# A nanobody against a Hyphomicrobiales thioesterase

Target thioesterase: MDATRKFATMVTDDLIDGYGHMNMVHYLAAFSKAADLRLDASIRLSPDGSMTSGLVTAEARVAYKKEAMRGDNLLLTTWIADLDEKRVHVAQTMVRGDGTLLSTAEQLFLNFNLLSRRVEPFLPDVLAELGRGVEADSGKFDPGIVSRRMGISRIV

Starting nanobody: EVQLLESGGGEVQPGGSLRLSCAASGSTFSSYYLSWYRQAPGKQREWVSTIFFSGRINYAESVKGRFTISRDNAKNTLYLQMSSLRAEDTAVYYCARTDYSAGNPGNSKTYWGQGTLVTVKP

Predicted starting complex, target first:
């Protein structure tokens, strides 16, 4: 089992808006932290300990299904859905401790060189490791998470 | 608020060992690149080692094989086990936490401890 696939956290007071629920922006923040864990292999340091590359978000979509409340235990799962030479696409879920699906997300990241400030191909060893992640996650997630477009559904 | 407090510094003979600790507190959504840095008198701060969110570890070449970084999640504590200490290891050692965020890596925030002094006797 790949331990980086799952990220556990909890809804604390600082995440609660004036209506008593976790604010919508903090859902994306949690999904992004879960993605950090799953995609940790993409991070490289220079000899002085600074990051030389990272991932920048090209697109994100969050579907809000149920509210997260103060004190909820959250389990986020991140799967690597697709990959090419410079991009990685993840599918994600957020469930409460009782198993209730609260939210889904997808994110598309670009490999970004912090020195040149350009989108660049992954280093070969990074690309290989992420590719193993795509293989490991194949068939493990609902493809509907990454196959839908935002829109208004009409009854035919 | 993130707060970092180092301990375990002191005097030691050349070839000796010390274990540094850094107690950390922070928000529940913080995830951590945890690092050790050091600053010798009159010198620039120097990176020593980093342990990543996933548990991957990197070391500066100058300490490889002599220092071991580790963390204890139950105690929310970062460690640096130092062995085969030399005079040039004399420095104030700092714990650091970097809040990396995928999607916005250029805006990562780093939190620093106050430091703990390690002195390797001549």
């Amino acid at each position: 089992m790949d331990a980086t696939r799952k990220f556990a956290t909890m809804v604390t007071d600082d995440l609660i808006d004036g209506y008593g629920h976790m604010n919508m922006v903090h859902y994306l923040a949690a999904f992004s932290k879960a993605a950090d864990l799953r995609l940790d292999a993409s991070i490289r340091l220079s000899p002085d300990g600074s990051m030389t590359s990272g991932l920048v978000t090209a697109e994100a979509r969050v579907a809000y299904k149920k509210e997260a409340m103060r004190g909820d235990n959250l389990l986020l799962t991140t799967w690597i859905a697709d990959l090419d030479e410079k991009r990685v696409h993840v599918a994600q879920t957020m469930v409460r401790g009782d198993g209730t699906l609260l939210s889904t997300a997808e994110q598309l990241f670009l490999n970004f060189n912090l020195l040149s400030r350009r989108v660049e191909p992954f280093l070969p060893d990074v690309l290989a490791e992420l590719g193993r992640g795509v293989e490991a996650d194949s068939g493990k997630f609902d493809p509907g998470i990454v196959s839908r477009r935002m829109g208004i559904s009409r009854i035919v | 608020e993130v707060q970092l407090l180092e301990s375990g510094g002191g005097e030691v003979q050349p070839g000796g060992s010390l274990r540094l600790s850094c107690a950390a507190s922070g928000s529940t959504f913080s995830s951590y690149y945890l690092s050790w840095y050091r600053q010798a008198p009159g010198k620039q701060r120097e990176w020593v080692s980093t342990i990543f969110f996933s548990g991957r570890i990197n070391y500066a070449e100058s300490v490889k094989g002599r220092f071991t970084i580790s963390r204890d999640n139950a105690k929310n504590t970062l460690y640096l086990q130092m062995s085969s200490l030399r005079a040039e290891d004399t420095a104030v050692y700092y714990c650091a936490r970097t809040d990396y965020s995928a999607g916005n890596p250029g805006n990562s925030k780093t939190y620093w401890g106050q430091g703990t002094l390690v002195t390797v006797k001549p």

The site ran from a target helix bearing Lys33, Asp36, Leu37 and Asp40, through a loop containing Ile43 and Leu45, to a strand spanning Gly54 to Thr57. The nanobody's CDR1 and CDR2 met the helix and loop, its framework Trp47 rested against the loop, and CDR3 reached the strand. Numbering is sequential along each chain and follows no antibody scheme.

All structures and outcomes here came from computational predictions judged at the interface, and nothing was measured. Each mutant was built on the best design so far and compared with it.

## The helix face and the strand edge

The first mutant combined Ser31Ile, Ser54Arg and Gly106Ser. Ser31 had touched target Lys33, Ser54 had hydrogen-bonded to target Asp40, and Gly106 had grazed target Leu114. It ranked lower. Ile31 added target Leu37, but Arg54 lost the side-chain bond to Asp40 and sat near target Arg38, while binder Arg56 lost its salt bridge to Asp40. Charge repulsion and disrupted bonding were plausible causes.

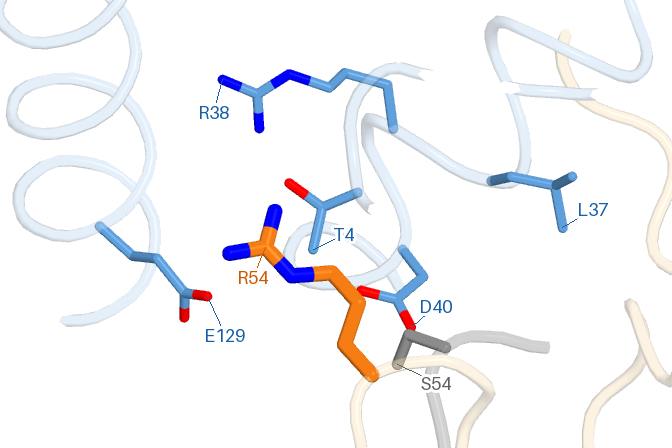
Ser54Arg near target Arg38 and Asp40, with the old side chain gray, the new one orange and target residues blue. These views use one predicted model apiece and draw its polar contacts as dashes; some don't hold up in repeat predictions, and the text doesn't count them.

Phe53Met replaced a CDR2 ring that lay against target Phe7, Lys33, Asp36 and Leu37. The ranking hardly moved, so phenylalanine stayed. Methionine kept those neighbors and added a backbone hydrogen bond to target Asp40, suggesting that a flexible hydrophobic chain could stand in for the ring.

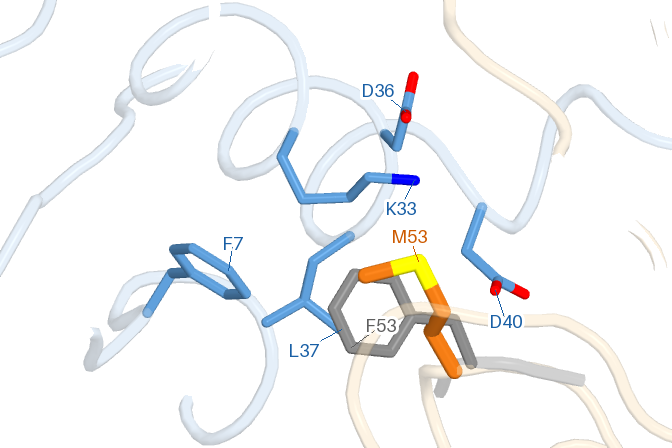
Phe53Met among target Phe7, Lys33, Asp36, Leu37 and Asp40.

Phe52Ile, Phe53Gln and Gly103Gln changed that ring, its neighbor on target Ile43 and Leu45, and a CDR3 glycine bonded backbone to backbone with target Leu55. This combination ranked lower. Ile52 met target Asp40 instead of the hydrophobic loop, Gln53 only skimmed the helix, and Gln103 bonded to target Thr57. Lost nonpolar packing may have mattered, though the binder's Arg56 salt bridge also disappeared.

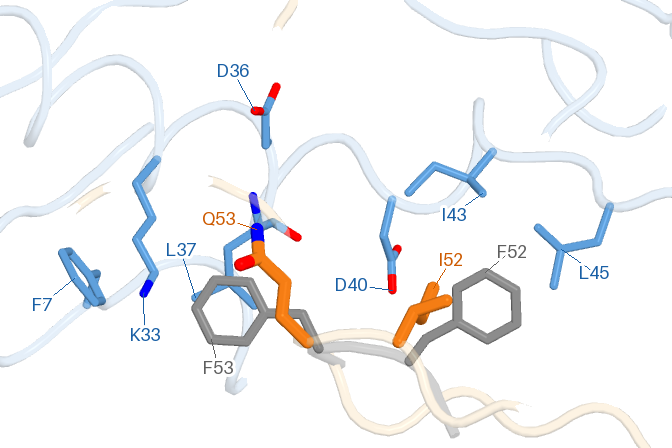
Phe52Ile and Phe53Gln with target Leu37, Asp40, Ile43 and Leu45.

Next came Ser54Asn, Arg56Tyr and Gly103Asp. Ser54 and Arg56 had both held target Asp40, with Arg56 also bonding to the backbone of target Ile43, while Gly103 had paired with the strand. The mutant ranked far lower. No reliable pose emerged, so there were no contacts to explain the drop.

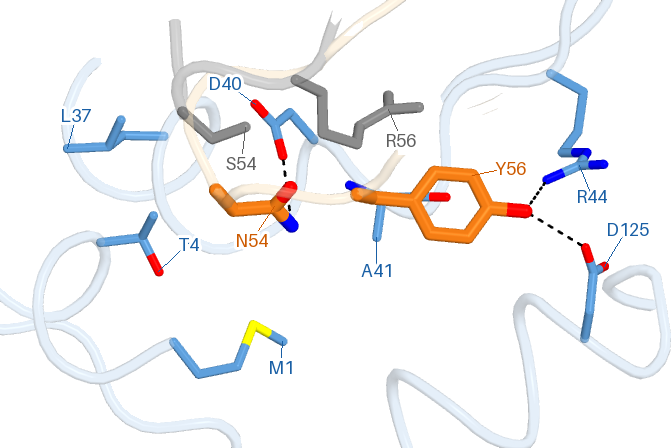
Ser54Asn and Arg56Tyr with target Asp40, Ala41 and Arg44.

Phe53Trp enlarged the ring beside target Phe7 and the helix. It ranked about level and was not kept. Tryptophan still touched target Phe7, Lys33 and Leu37, while binder Ser31 picked up target Asp36. The position seemed to accept extra bulk without profiting from it.

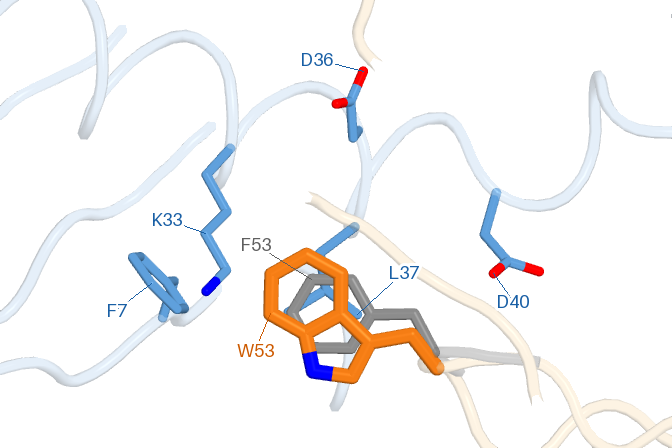
Phe53Trp beside target Phe7, Lys33, Asp36 and Leu37.

Phe29Ser, Ser31Asn and Ala102Ser were tried together. Phe29 had lacked a steady partner, Ser31 had met target Lys33, and Ala102 had rested on target Asp36 and Phe109. There was no real change in rank. Asn31 and Ser102 both hydrogen-bonded to Asp36, but binder Tyr100 lost its bond to target Leu55 and some packing slipped, so gains and losses perhaps cancelled.

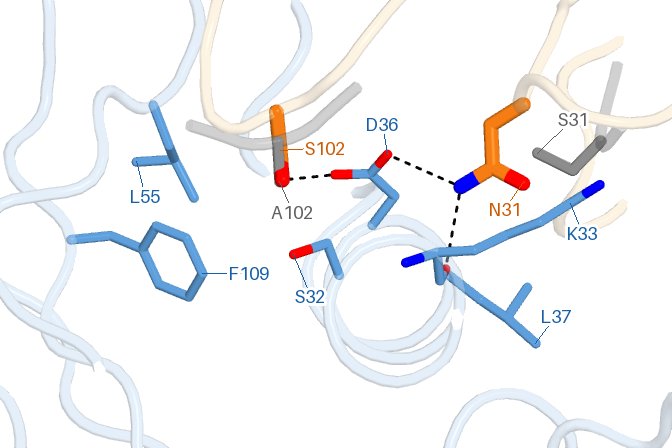
Ser31Asn and Ala102Ser with target Lys33, Asp36 and Phe109.

Arg56Leu, Ala102Leu and Gly103Pro replaced the arginine paired with target Asp40 and the small CDR3 residues beside target Asp36 and Leu55. The result ranked lower. Leu56 touched target Ala41, while Leu102 and Pro103 lay along the strand. Leucine cannot form a salt bridge and proline has no backbone NH to donate, so missing polar bonds were a likely cost.

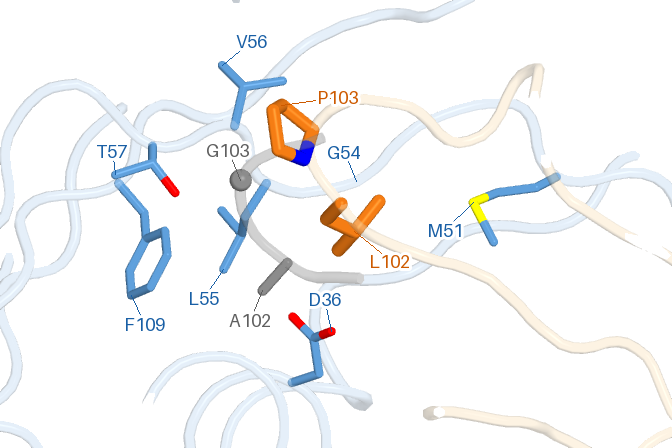
Ala102Leu and Gly103Pro near target Asp36, Gly54, Leu55 and Val56.

On its own, Gly103Ser added a small side chain to the residue bonded to target Leu55. The rank was essentially unchanged. Ser103 merely brushed target Thr57, and binder Ala102 traded packing on target Asp36 for Leu55. Glycine was apparently dispensable here.

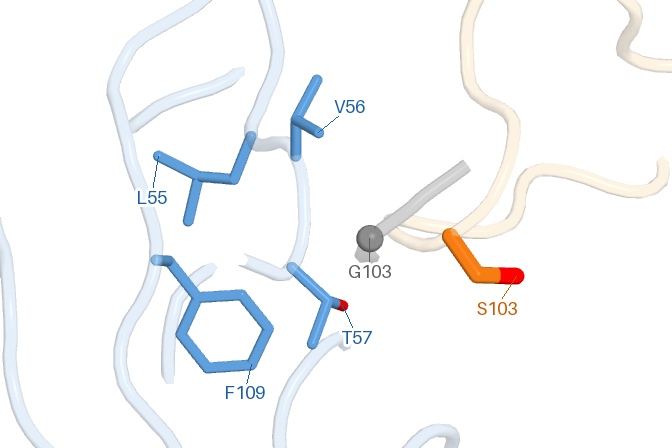
Gly103Ser beside target Leu55, Val56 and Thr57.

## Between helix and strand

Phe53Tyr, Ser101Tyr and Ala102Ile altered the ring on the helix, a serine grazing target Asp36, and the alanine against target Asp36 and Phe109. This mutant ranked alongside the starting design, which remained the best so far. Ile102 reached target Ser32, Ala35, Asp36, Leu39, Leu55 and Phe109, whereas Tyr53 kept only target Phe7 and Leu37, and Tyr101 found no lasting partner. Fuller packing in this pocket may have been offset on the helix.

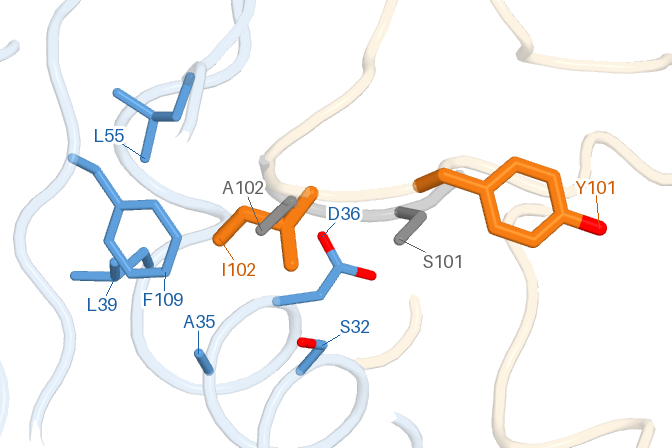
Ala102Ile and Ser101Tyr with target Ala35, Asp36, Leu39, Leu55 and Phe109.

Phe53Met returned with Ala102Val and Ser108Val, changing the same ring and alanine plus a serine with no steady contact. The mutant ranked higher, and all three mutations were carried forward. Val102 fitted among target Ser32, Ala35, Asp36, Leu55 and Phe109 and kept its backbone bond to Asp36. The Met53 backbone bonded to target Asp40, and Val108 just reached target Met51. Since Met53 alone had been neutral, pocket filling was an attractive explanation, but neither valine was tested separately.

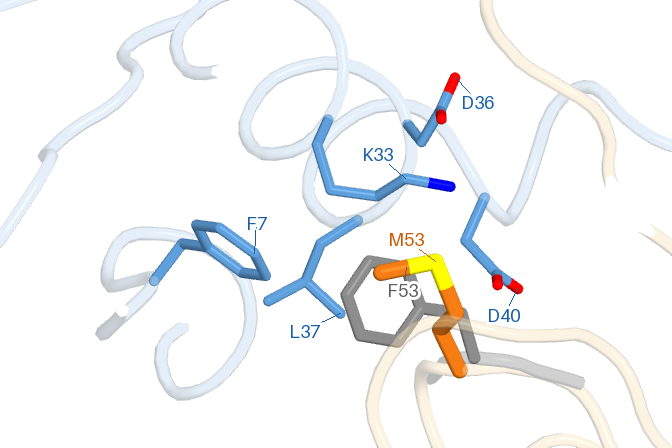
Phe53Met with target Lys33, Asp36, Leu37 and Asp40.

On this new background came Asn58Trp, Tyr100Lys and Val102Asn. Asn58 had touched target Leu45, Tyr100 had lain against target Ile43, Met51 and Gly54, and Val102 had occupied the pocket. The ranking fell. The nanobody shifted, with Lys100 forming a salt bridge to target Asp36, Asn102 losing steady contact and Trp58 staying on Leu45. New charge pairing probably could not replace CDR3's hydrophobic packing.

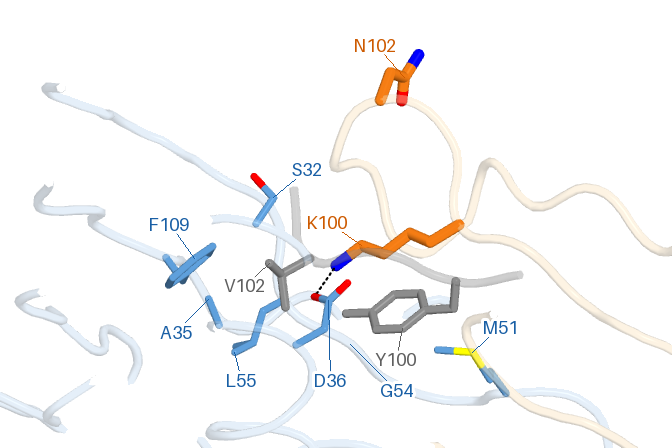
Tyr100Lys and Val102Asn with target Asp36, Met51, Leu55 and Phe109.

## Target Asp40 and the adjoining loop

Ser54Ile removed the hydroxyl that bonded to target Asp40. This single mutation ranked lower. Isoleucine touched target Thr4 and Asp40 but made no hydrogen bond to either. As with the earlier arginine, a larger side chain seemed a poor exchange for a small donor beside the carboxylate.

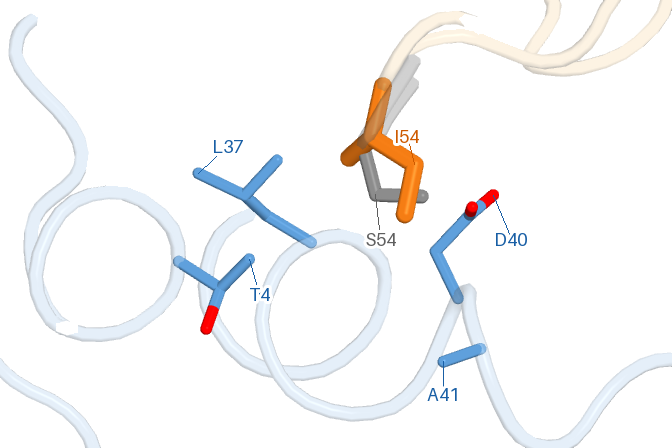
Ser54Ile near target Thr4 and Asp40.

Met53Asn, Arg56Ile and Asn58Tyr changed CDR2 residues that had engaged the target's helix face, Asp40 and Leu45, respectively. Together they ranked lower. Asn53 made only glancing contact, Ile56 leaned on target Asp40 and Ala41 without polar bonds, and Tyr58 hydrogen-bonded to target Arg44. That bond presumably fell short of repaying the lost packing and salt bridge.

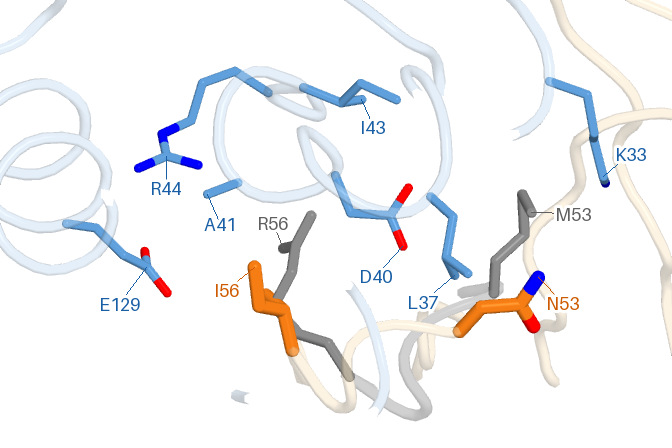
Arg56Ile and Met53Asn with target Leu37, Asp40, Ala41 and Ile43.

Thr50Tyr, Phe52Asp and Val108Tyr followed. Thr50 and Phe52 had shared target Leu45, Phe52 had also covered target Asp40 and Ile43, and Val108 had skirted target Met51. The design ranked far lower and could not be placed with confidence. An acid facing Asp40 and a hydrophobic patch was chemically suspect, but no dependable contacts supported that reading.

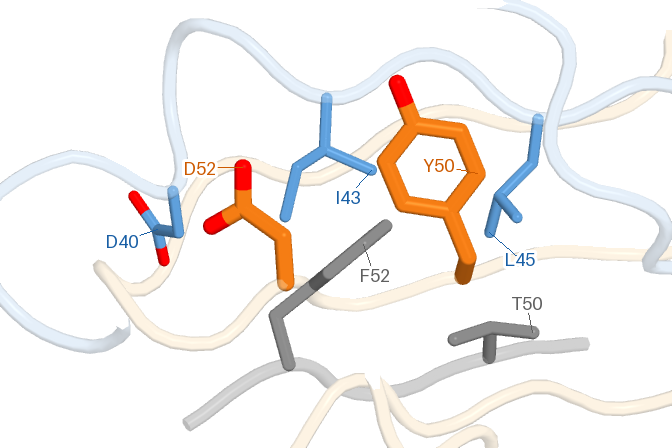
Phe52Asp and Thr50Tyr with target Asp40, Ile43 and Leu45.

Arg56Val changed only the arginine that bridged to target Asp40 and bonded to the target backbone at Asp40 and Ile43. It ranked lower. Valine scarcely reached target Ala41, and binder Phe52 and Ser54 lost their packing against Asp40. Arginine's length and charge thus appeared useful despite the nearby target Arg44, consistent with every other mutant that replaced it.

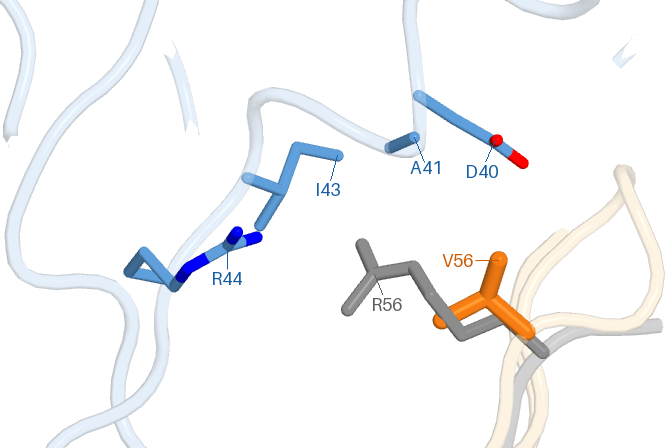
Arg56Val beside target Asp40, Ala41, Ile43 and Arg44.

## The CDR1 and CDR3 surfaces

Tyr33Phe, Val102His and Pro105Ile altered a tyrosine on target Ile43, the pocket valine, and a proline lying across the target's strand and Leu114. The mutant ranked about the same and was set aside. Phe33 added target Met51, His102 retained target Asp36, Leu55 and Phe109, and Ile105 met target Val56, Phe112 and Leu114. The packing seemed to have been redistributed with little net effect.

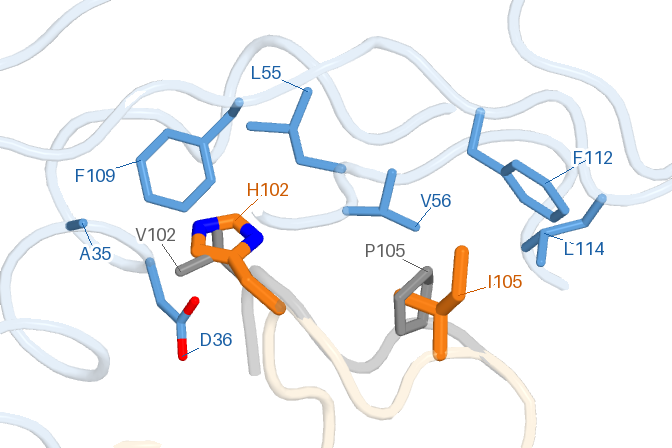
Val102His and Pro105Ile with target Asp36, Leu55, Phe109, Phe112 and Leu114.

Ser31Leu changed a CDR1 residue whose backbone bonded to target Lys33. It ranked higher and became the best design so far. Leucine preserved that bond while settling against target Phe7 and Lys33, and binder Ser101 gained a hydrogen bond to target Asp36. Covering the aromatic ring and the lysine's aliphatic stem probably improved predicted binding.

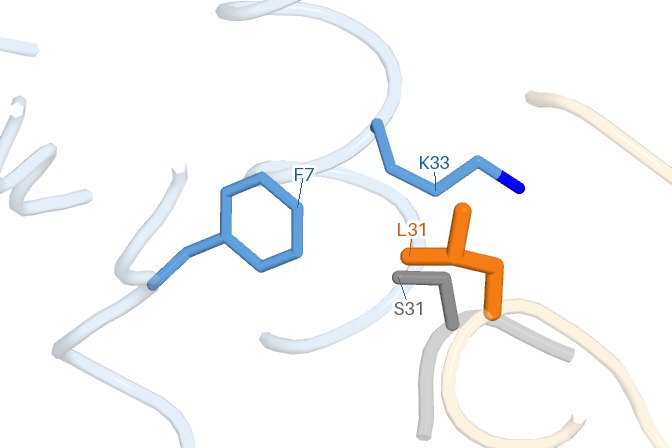
Ser31Leu beside target Phe7 and Lys33.

Thr28Ser, Phe29Ile and Pro105Asn were then added. Neither CDR1 residue had held a steady contact, while Pro105 had lain on target Gly54, Leu55, Val56 and Phe112. The combination ranked higher and was kept. Ser28 and Ile29 remained without partners, but the Asn105 backbone bonded to target Arg117. Binder Val102 gained backbone bonding to target Thr57 as binder Gly103 released target Leu55. A reseating of CDR3 was a plausible cause, although no mutation was isolated.

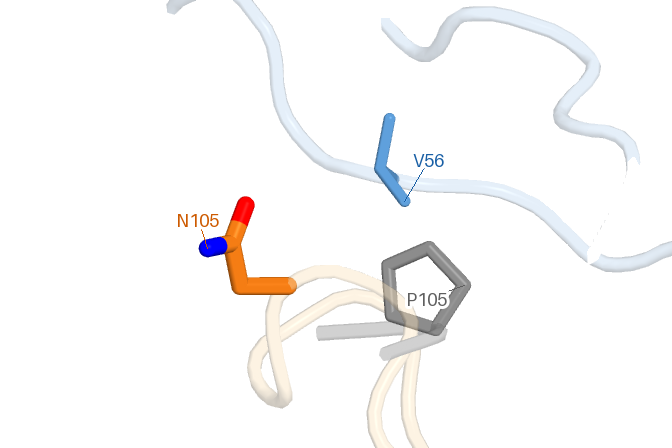
Pro105Asn near target Val56, with the old binder laid onto the new pose.

## The whole interface

That mutant was the best overall, ranking far higher than the start with a confidently predicted interface. It carried Thr28Ser, Phe29Ile, Ser31Leu, Phe53Met, Ala102Val, Pro105Asn and Ser108Val.

Final nanobody: EVQLLESGGGEVQPGGSLRLSCAASGSSISLYYLSWYRQAPGKQREWVSTIFMSGRINYAESVKGRFTISRDNAKNTLYLQMSSLRAEDTAVYYCARTDYSVGNNGNVKTYWGQGTLVTVKP

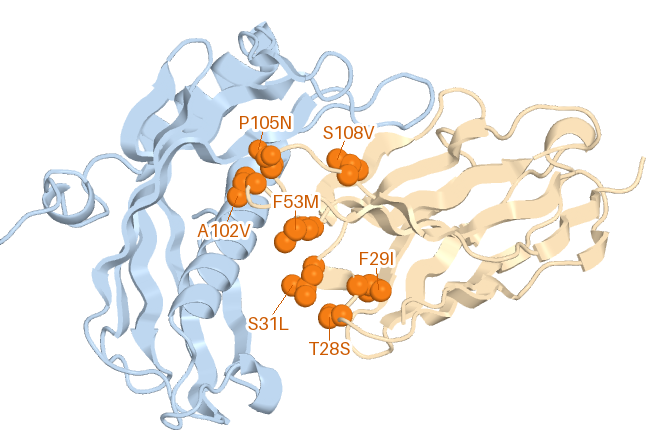
The final complex, with the target pale blue, the binder pale orange and side chains that differ from the start as orange spheres.

The predictions favored a polar grip on target Asp40 surrounded by hydrophobic packing. Single mutations gave the clearest evidence, supporting a small hydrogen-bonding serine at binder position 54, a long, positive arginine at 56, and a nonpolar leucine at 31 against target Phe7 and Lys33. Binder position 53 accepted phenylalanine, methionine or tryptophan about equally.

With less certainty, since they changed only in groups, the predictions favored aromatic residues at binder positions 52 and 100 over the target's hydrophobic loop, valine at 102 between target Leu55 and Phe109, and a CDR3 backbone able to reach target Thr57 and Arg117. They disfavored aliphatic replacements at binder positions 54 and 56, and combinations that put charges at 52 or 100 or polar amides at 53.